# Editing a helical minibinder against a high-potential iron-sulfur protein

The site on this high-potential iron-sulfur protein from Gammaproteobacteria mixes leucines, prolines and alanines with charged and amide side chains, many of them in loops. A binder had to cover the nonpolar patches while accommodating their polar neighbors. Every structure and binding outcome described here came from computation, with nothing measured experimentally.

Target sequence: MEPDQSTGEQPTESSAADADADAADAQAGSQDASANETQPKLSEDSPQAKRLAYVHDADDVIASEQPRYEEGQQCTNCQLYQGTPDDEWAGCPLFAGKLVKGTGWCNAYAPRSG

Starting minibinder: RRRSFFSSSSSRNREIEILEQIIDIIEDTIDDLEEKLRRGNLSGAERRRIKRQIKKLKRVKEQIEEEIEAKRRN

Backbone model:
Amino acid sequence: MEPDQSTGEQPTESSAADADADAADAQAGSQDASANETQPKLSEDSPQAKRLAYVHDADDVIASEQPRYEEGQQCTNCQLYQGTPDDEWAGCPLFAGKLVKGTGWCNAYAPRSG
Amino acid sequence: RRRSFFSSSSSRNREIEILEQIIDIIEDTIDDLEEKLRRGNLSGAERRRIKRQIKKLKRVKEQIEEEIEAKRRN
Repeated sequence: MEPDQSTGEQPTESSAADADADAADAQAGSQDASANETQPKLSEDSPQAKRLAYVHDADDVIASEQPRYEEGQQCTNCQLYQGTPDDEWAGCPLFAGKLVKGTGWCNAYAPRSG
Repeated sequence: RRRSFFSSSSSRNREIEILEQIIDIIEDTIDDLEEKLRRGNLSGAERRRIKRQIKKLKRVKEQIEEEIEAKRRN
């Protein structure tokens, strides 16, 4: 493996092991805007969306059909959402190559733990 | 390969079936990401991002497996 650390430019060293993925993500972070513009938006009618009961607006979830749904859940607070809350559309690994709406929801929702 | 869950406890069985389907989708996604890592044509940043995605997907899978176990106990 190449030198894991860059050449001593790091301001903190002692407990950065968990943060190195976050730091690398921050260093490459300008990709999000370009990727968001070039990827197609997920269609609610697509097979991928239907298998996970995805909707663009969490308020459209039918709670009697989706027992995992709780009010307040949406993609922007899901641990799988690949954008910030300011991103109206961002990626999700469960919908490869497609953008999900930040106000959306799917039945694989998992709250951020951190 | 659908199973018949037509009994009076069909609501709970339907919920478990939905959770199992979500797990299948998560597992397929993890397999695709692991294959991308095995191909070796990724930058270091991309490998770290994919590994983090796999870790999150596994955590969600474990949470759903716990939900299934809880529903089967009750």

The 74-residue binder met the target with two helices. On helix 1, Ile22 lay against target Leu52, Asn107 and Ala108. On helix 2, Leu57 and Val60 shared target Leu80, while Arg52 and Glu67 formed salt bridges with target Asp25 and Arg68, respectively. Each step edited the running best, initially this design, and was compared with it.

## Step 1: I22V and Q63Y

I22V with Q63Y was predicted to leave the complex about as stable. On helix 1, the smaller Val22 still reached target Leu52, Asn107 and Ala108. On helix 2, Tyr63 rested against target Ala110 and Pro111, where glutamine had made little contact. Neither edit was kept.

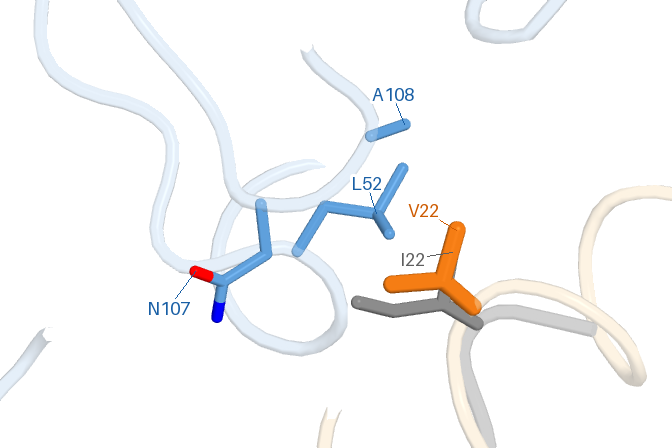
I22V beside target Leu52, Asn107 and Ala108, with the old side chain gray, the new one orange and target residues blue. Dashes in these pictures mark polar contacts in a single prediction; the discussion ignores those that don't recur across predictions.

## Step 2: R49Q and Q53R

Predicted stability hardly moved with R49Q and Q53R, both on helix 2. Position 49 had no lasting contact either way. Arg53 leaned on target Gln82, which glutamine had only grazed, but the pair was dropped.

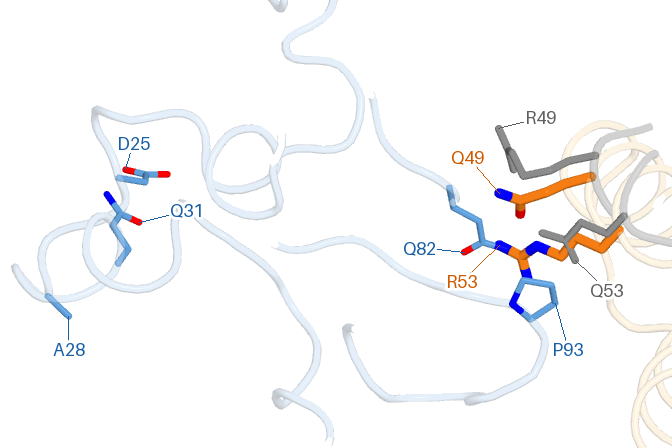
Q53R and R49Q with target Asp25, Gln31, Gln82 and Pro93.

## Step 3: I22K and Q53E

I22K and Q53E were predicted to destabilize the complex severely and were discarded. No reliable binding pose emerged, so new contacts could not be read. Burying a lysine charge beside target Leu52 and Ala108 was a plausible cause, though Glu53 may have contributed.

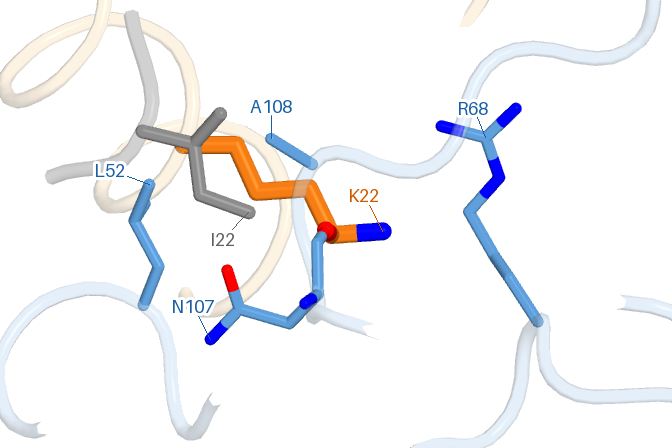
I22K near target Leu52, Arg68, Asn107 and Ala108.

## Step 4: Q21L, R52I, L57V and V60I

Together, Q21L, R52I, L57V and V60I were predicted to destabilize the complex. The binder shifted, with Leu21 meeting target Arg51 and Ile60 retaining valine's partners. However, Ile52 could not bridge to target Asp25, and the shorter Val57 held target Pro93 but lost Leu80 and Leu94. Either loss could have mattered, and the set was rejected.

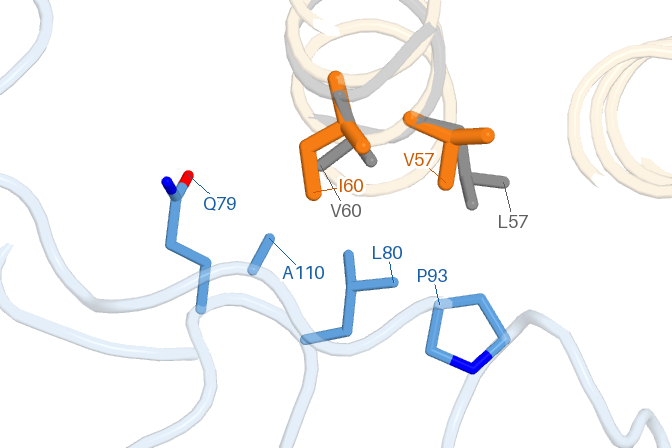
V60I and L57V with target Gln79, Leu80, Pro93 and Ala110, the old binder overlaid on the new pose.

## Step 5: S8F and Q21L

The helix 1 edits S8F and Q21L made no appreciable difference to predicted stability and were left behind. Phe8 stayed clear of the target, and Leu21 merely brushed target Arg51, as glutamine had. Nonpolar surface presumably offered little without a partner to bury it against.

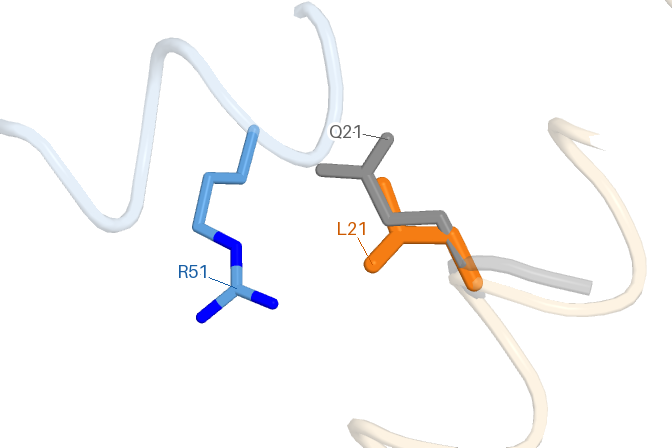
Q21L beside target Arg51.

## Step 6: A45R and N74Q

A45R and N74Q were predicted to stabilize the complex, giving a new running best. Neither position 45 on helix 2 nor position 74 at the tail held a steady target contact before or after, so the contacts did not explain the gain.

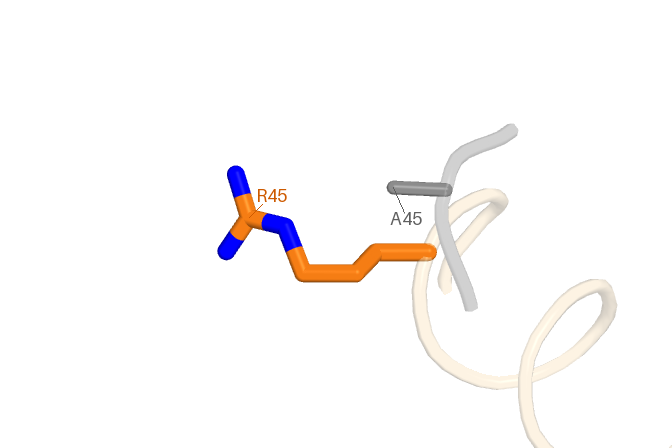
A45R, with no target residue close enough to draw.

## Step 7: L57I and V60F

With L57I and V60F came a predicted destabilization, and both were dropped. Phe60 traded target Gln79 for Ala108, and binder Ile18 and Lys56 gained contacts. Yet Ile57, like valine earlier, kept only target Pro93. Branching next to the backbone may have cost it leucine's reach, although the bulky Phe60 could also have been responsible.

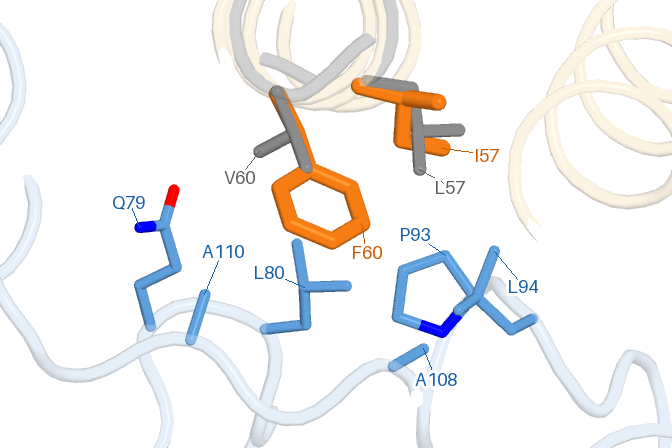
V60F and L57I near target Leu80, Pro93, Leu94 and Ala110, the old binder overlaid on the new pose.

## Step 8: R59F and E67R

R59F and E67R, on helix 2, were predicted to destabilize the complex and were not retained. Phe59 exchanged a hydrogen bond to target Ser113 for contact with target Gln79 and Gly114. Arg67 replaced the salt bridge to target Arg68 with neighboring positive charges, a likely source of repulsion.

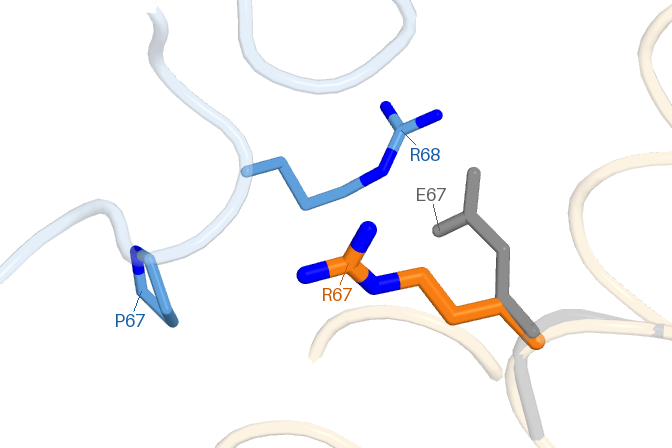
E67R beside target Pro67 and Arg68, the old binder overlaid on the new pose.

## Step 9: Q53N and I64M

The pairing of Q53N and I64M was predicted to stabilize the complex and became the running best. Asn53 stayed against target Pro93 while its shorter amide hydrogen-bonded to target Gln82. Farther along helix 2, flexible Met64 reached target Ala108, whereas isoleucine had only skimmed target Arg68. Binder Arg14 also bonded to the backbone of target Glu65, and binder Arg45 paired with target Asp32, so credit could not be assigned.

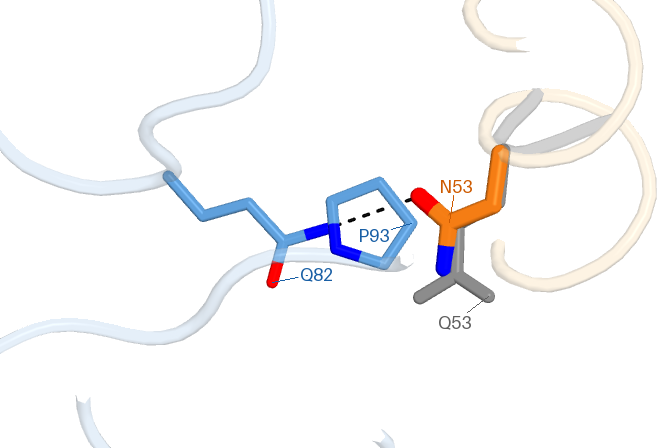
Q53N with target Gln82 and Pro93, the old binder overlaid on the new pose.

## Step 10: N53T and R59E

N53T and R59E left predicted stability essentially level and were not adopted. Thr53 kept target Pro93 but lost the bond to Gln82, while position 59 remained marginal. Binder Arg45 also lost its salt bridge, and binder Leu57 left target Leu94, suggesting that these contacts were not indispensable here.

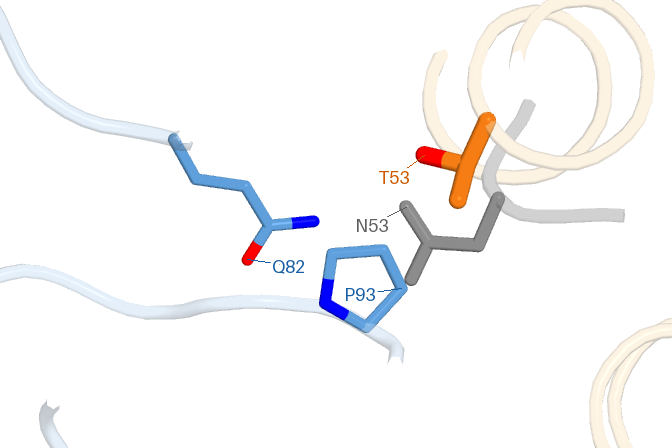
N53T with target Gln82 and Pro93.

## Step 11: I18Y, R45N, M64W and E67D

A large destabilization was predicted for I18Y, R45N, M64W and E67D, which were all discarded. Tyr18 hydrogen-bonded to target Gln66, both it and Trp64 met target Arg68, and Asp67 preserved the salt bridge. But Asn45 lost target Asp32, and binder Arg14, Glu15 and Ile22 each gave up contact. The large rings may have crowded helix 1 out of position.

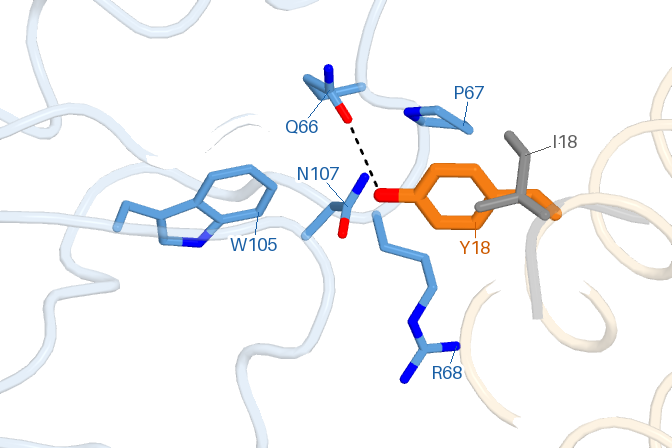
I18Y among target Gln66, Pro67, Arg68 and Asn107, the old binder overlaid on the new pose.

## Step 12: I22M and R48E

After I22M and R48E, the complex was predicted to be about equally stable, so the running best stood. Met22 kept isoleucine's partners, consistent with a site accepting several nonpolar shapes. Glu48 lost a faint contact with target Asp25, and binder Arg45's salt bridge disappeared without evident cost.

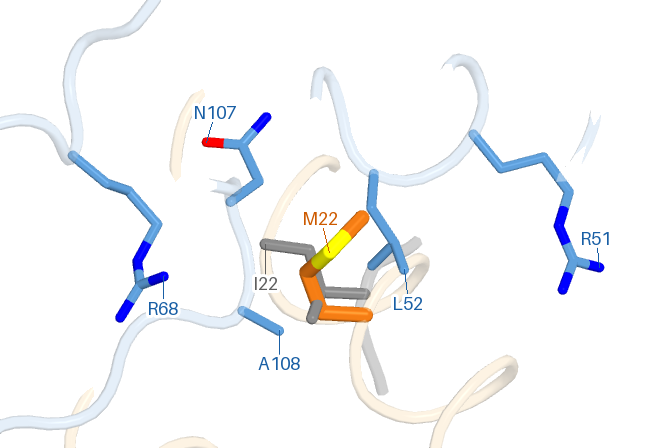
I22M beside target Leu52, Asn107 and Ala108.

## Step 13: T29M and R59L

T29M and R59L were predicted to destabilize the complex and were set aside. On helix 1, Met29 added target Pro93 to threonine's contact with Leu94, while Leu59 scarcely met target Gln79. Binder Arg45's salt bridge vanished, but that had been tolerated before, leaving no clear explanation in the contacts.

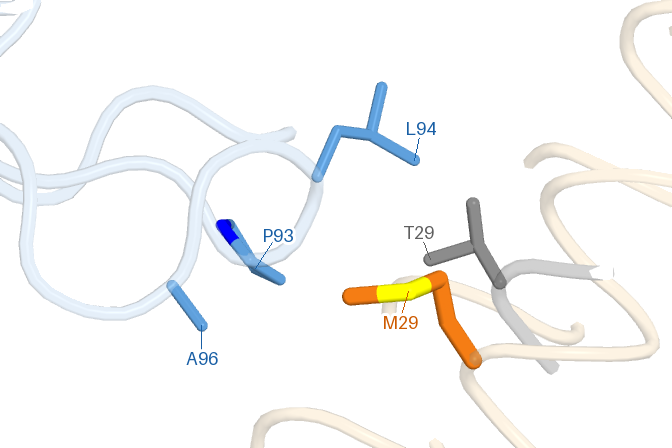
T29M near target Pro93, Leu94 and Ala96.

## Step 14: L19W and I22D

For L19W and I22D, the prediction was a sharply destabilized complex, and neither was kept. Trp19 added target Pro67 to leucine's contact with Arg68. Asp22 hydrogen-bonded to target Asn107 but lost Ala108, and binder Arg14, Ile18 and Arg45 shed contacts. As with lysine, burying a charge at position 22 was probably costly, though tryptophan's bulk offered another explanation.

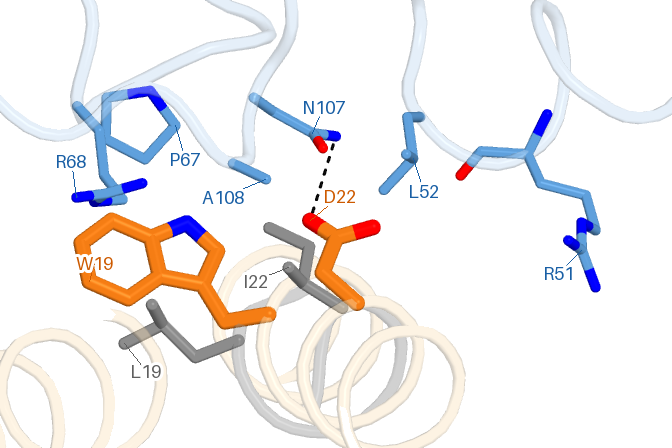
I22D and L19W with target Leu52, Pro67, Arg68, Asn107 and Ala108.

## Step 15: I22V, I25V, K56I and Q63Y

In combination, I22V, I25V, K56I and Q63Y were predicted to stabilize the complex and were carried forward. Val22 released target Leu52, which Val25 still covered along with Arg51. Ile56 settled on target Leu80, a surface lysine had only grazed and binder Leu57 now left. Tyr63 traded a hydrogen bond to target Gln79 for contact with Ala110 and Pro111.

Binder Asp28 also paired with target Arg51, and Met64 reached target Arg68, although binder Arg45 lost its bridge. Because I22V and Q63Y had been neutral in step 1, I25V or K56I may have made the difference, but the background had also changed.

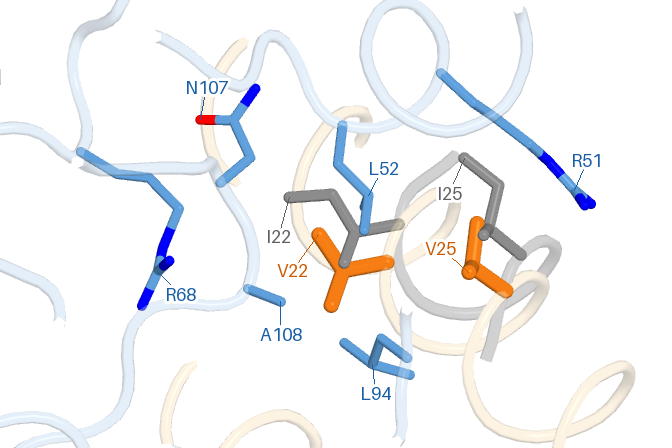
I22V and I25V near target Arg51, Leu52, Asn107 and Ala108.

## Step 16: D24A and R59Q

D24A and R59Q brought no real change in predicted stability and were not kept. Position 24 on helix 1 stayed at the fringe of target Arg51, as did position 59 at target Gln79. Binder Arg52 regained a salt bridge to target Asp25, without apparent benefit.

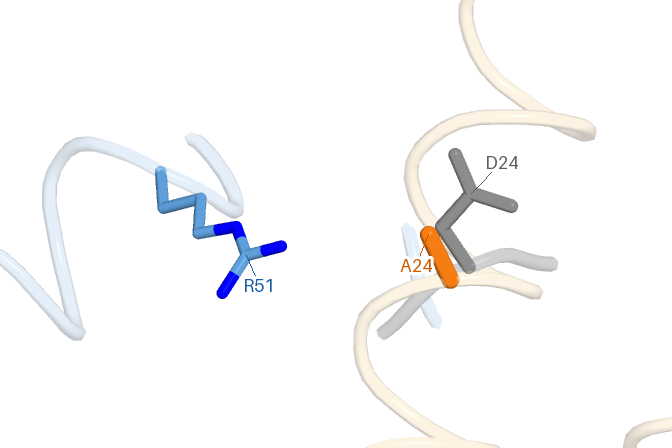
D24A beside target Arg51.

## Step 17: L57Y and E67D

L57Y and E67D were predicted to destabilize the complex greatly and were rejected. Tyr57 retained target Pro93 and Leu94 and hydrogen-bonded to the Pro93 backbone, but binder Thr29 and Asn53 lost their contacts, suggesting that the ring displaced its neighbors. Asp67 still bridged to target Arg68, though its shorter reach could have contributed.

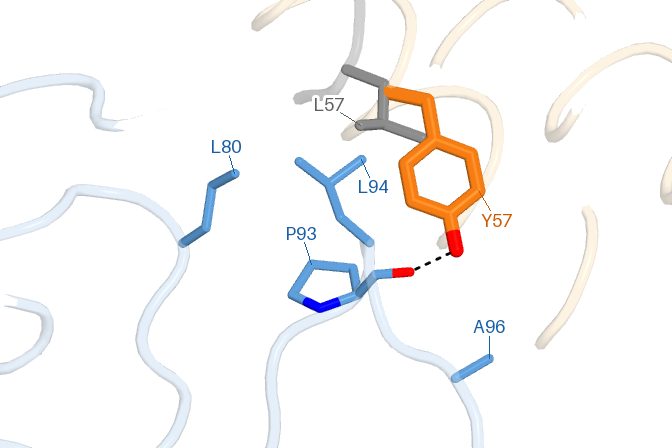
L57Y among target Leu80, Pro93, Leu94 and Ala96.

## The resulting design

The overall best came from step 15 and carried I22V, I25V, A45R, Q53N, K56I, Q63Y, I64M and N74Q. Its interface was modelled with confidence, and it was predicted to form a far more stable complex than the starting design.

Final minibinder: RRRSFFSSSSSRNREIEILEQVIDVIEDTIDDLEEKLRRGNLSGRERRRIKRNIKILKRVKEYMEEEIEAKRRQ

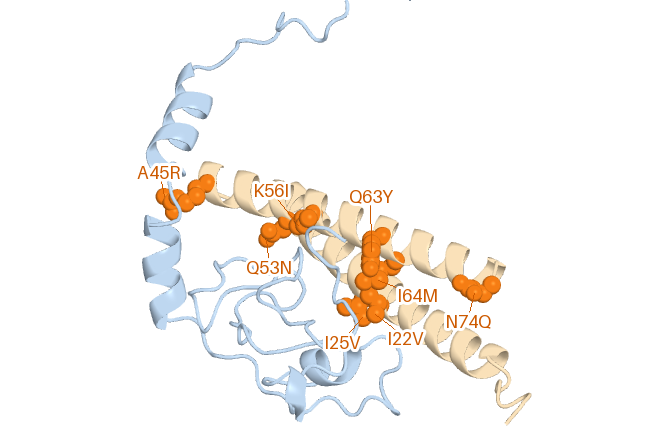
The final complex, with the target pale blue, the binder pale orange and side chains that differ from the start as orange spheres.

## What this target wants from a binder

The predictions favored a core of moderately sized nonpolar side chains. Helix 1 placed Ile18 and Leu19 by target Arg68, Val22 on target Asn107 and Ala108, and Val25 on target Arg51 and Leu52. Position 22 also accepted isoleucine or methionine. Helix 2 covered target Leu80 with Ile56 and Val60, target Pro93 and Leu94 with Leu57, and the target's Ala108 to Pro111 stretch with Tyr63 and Met64.

Around that core, the favored design matched charges: binder Asp28 and Glu67 faced target Arg51 and Arg68, while binder Arg45 and Arg49 faced target Asp25 and Asp32. Binder Asn53 supplied a hydrogen bond to target Gln82, though threonine was tolerated.

Although edits were never tested singly, the predictions argued against charge at binder position 22, replacing Leu57 or Glu67, and large rings at positions 18, 19, 60 or 64. New contacts tended not to pay when established ones were lost.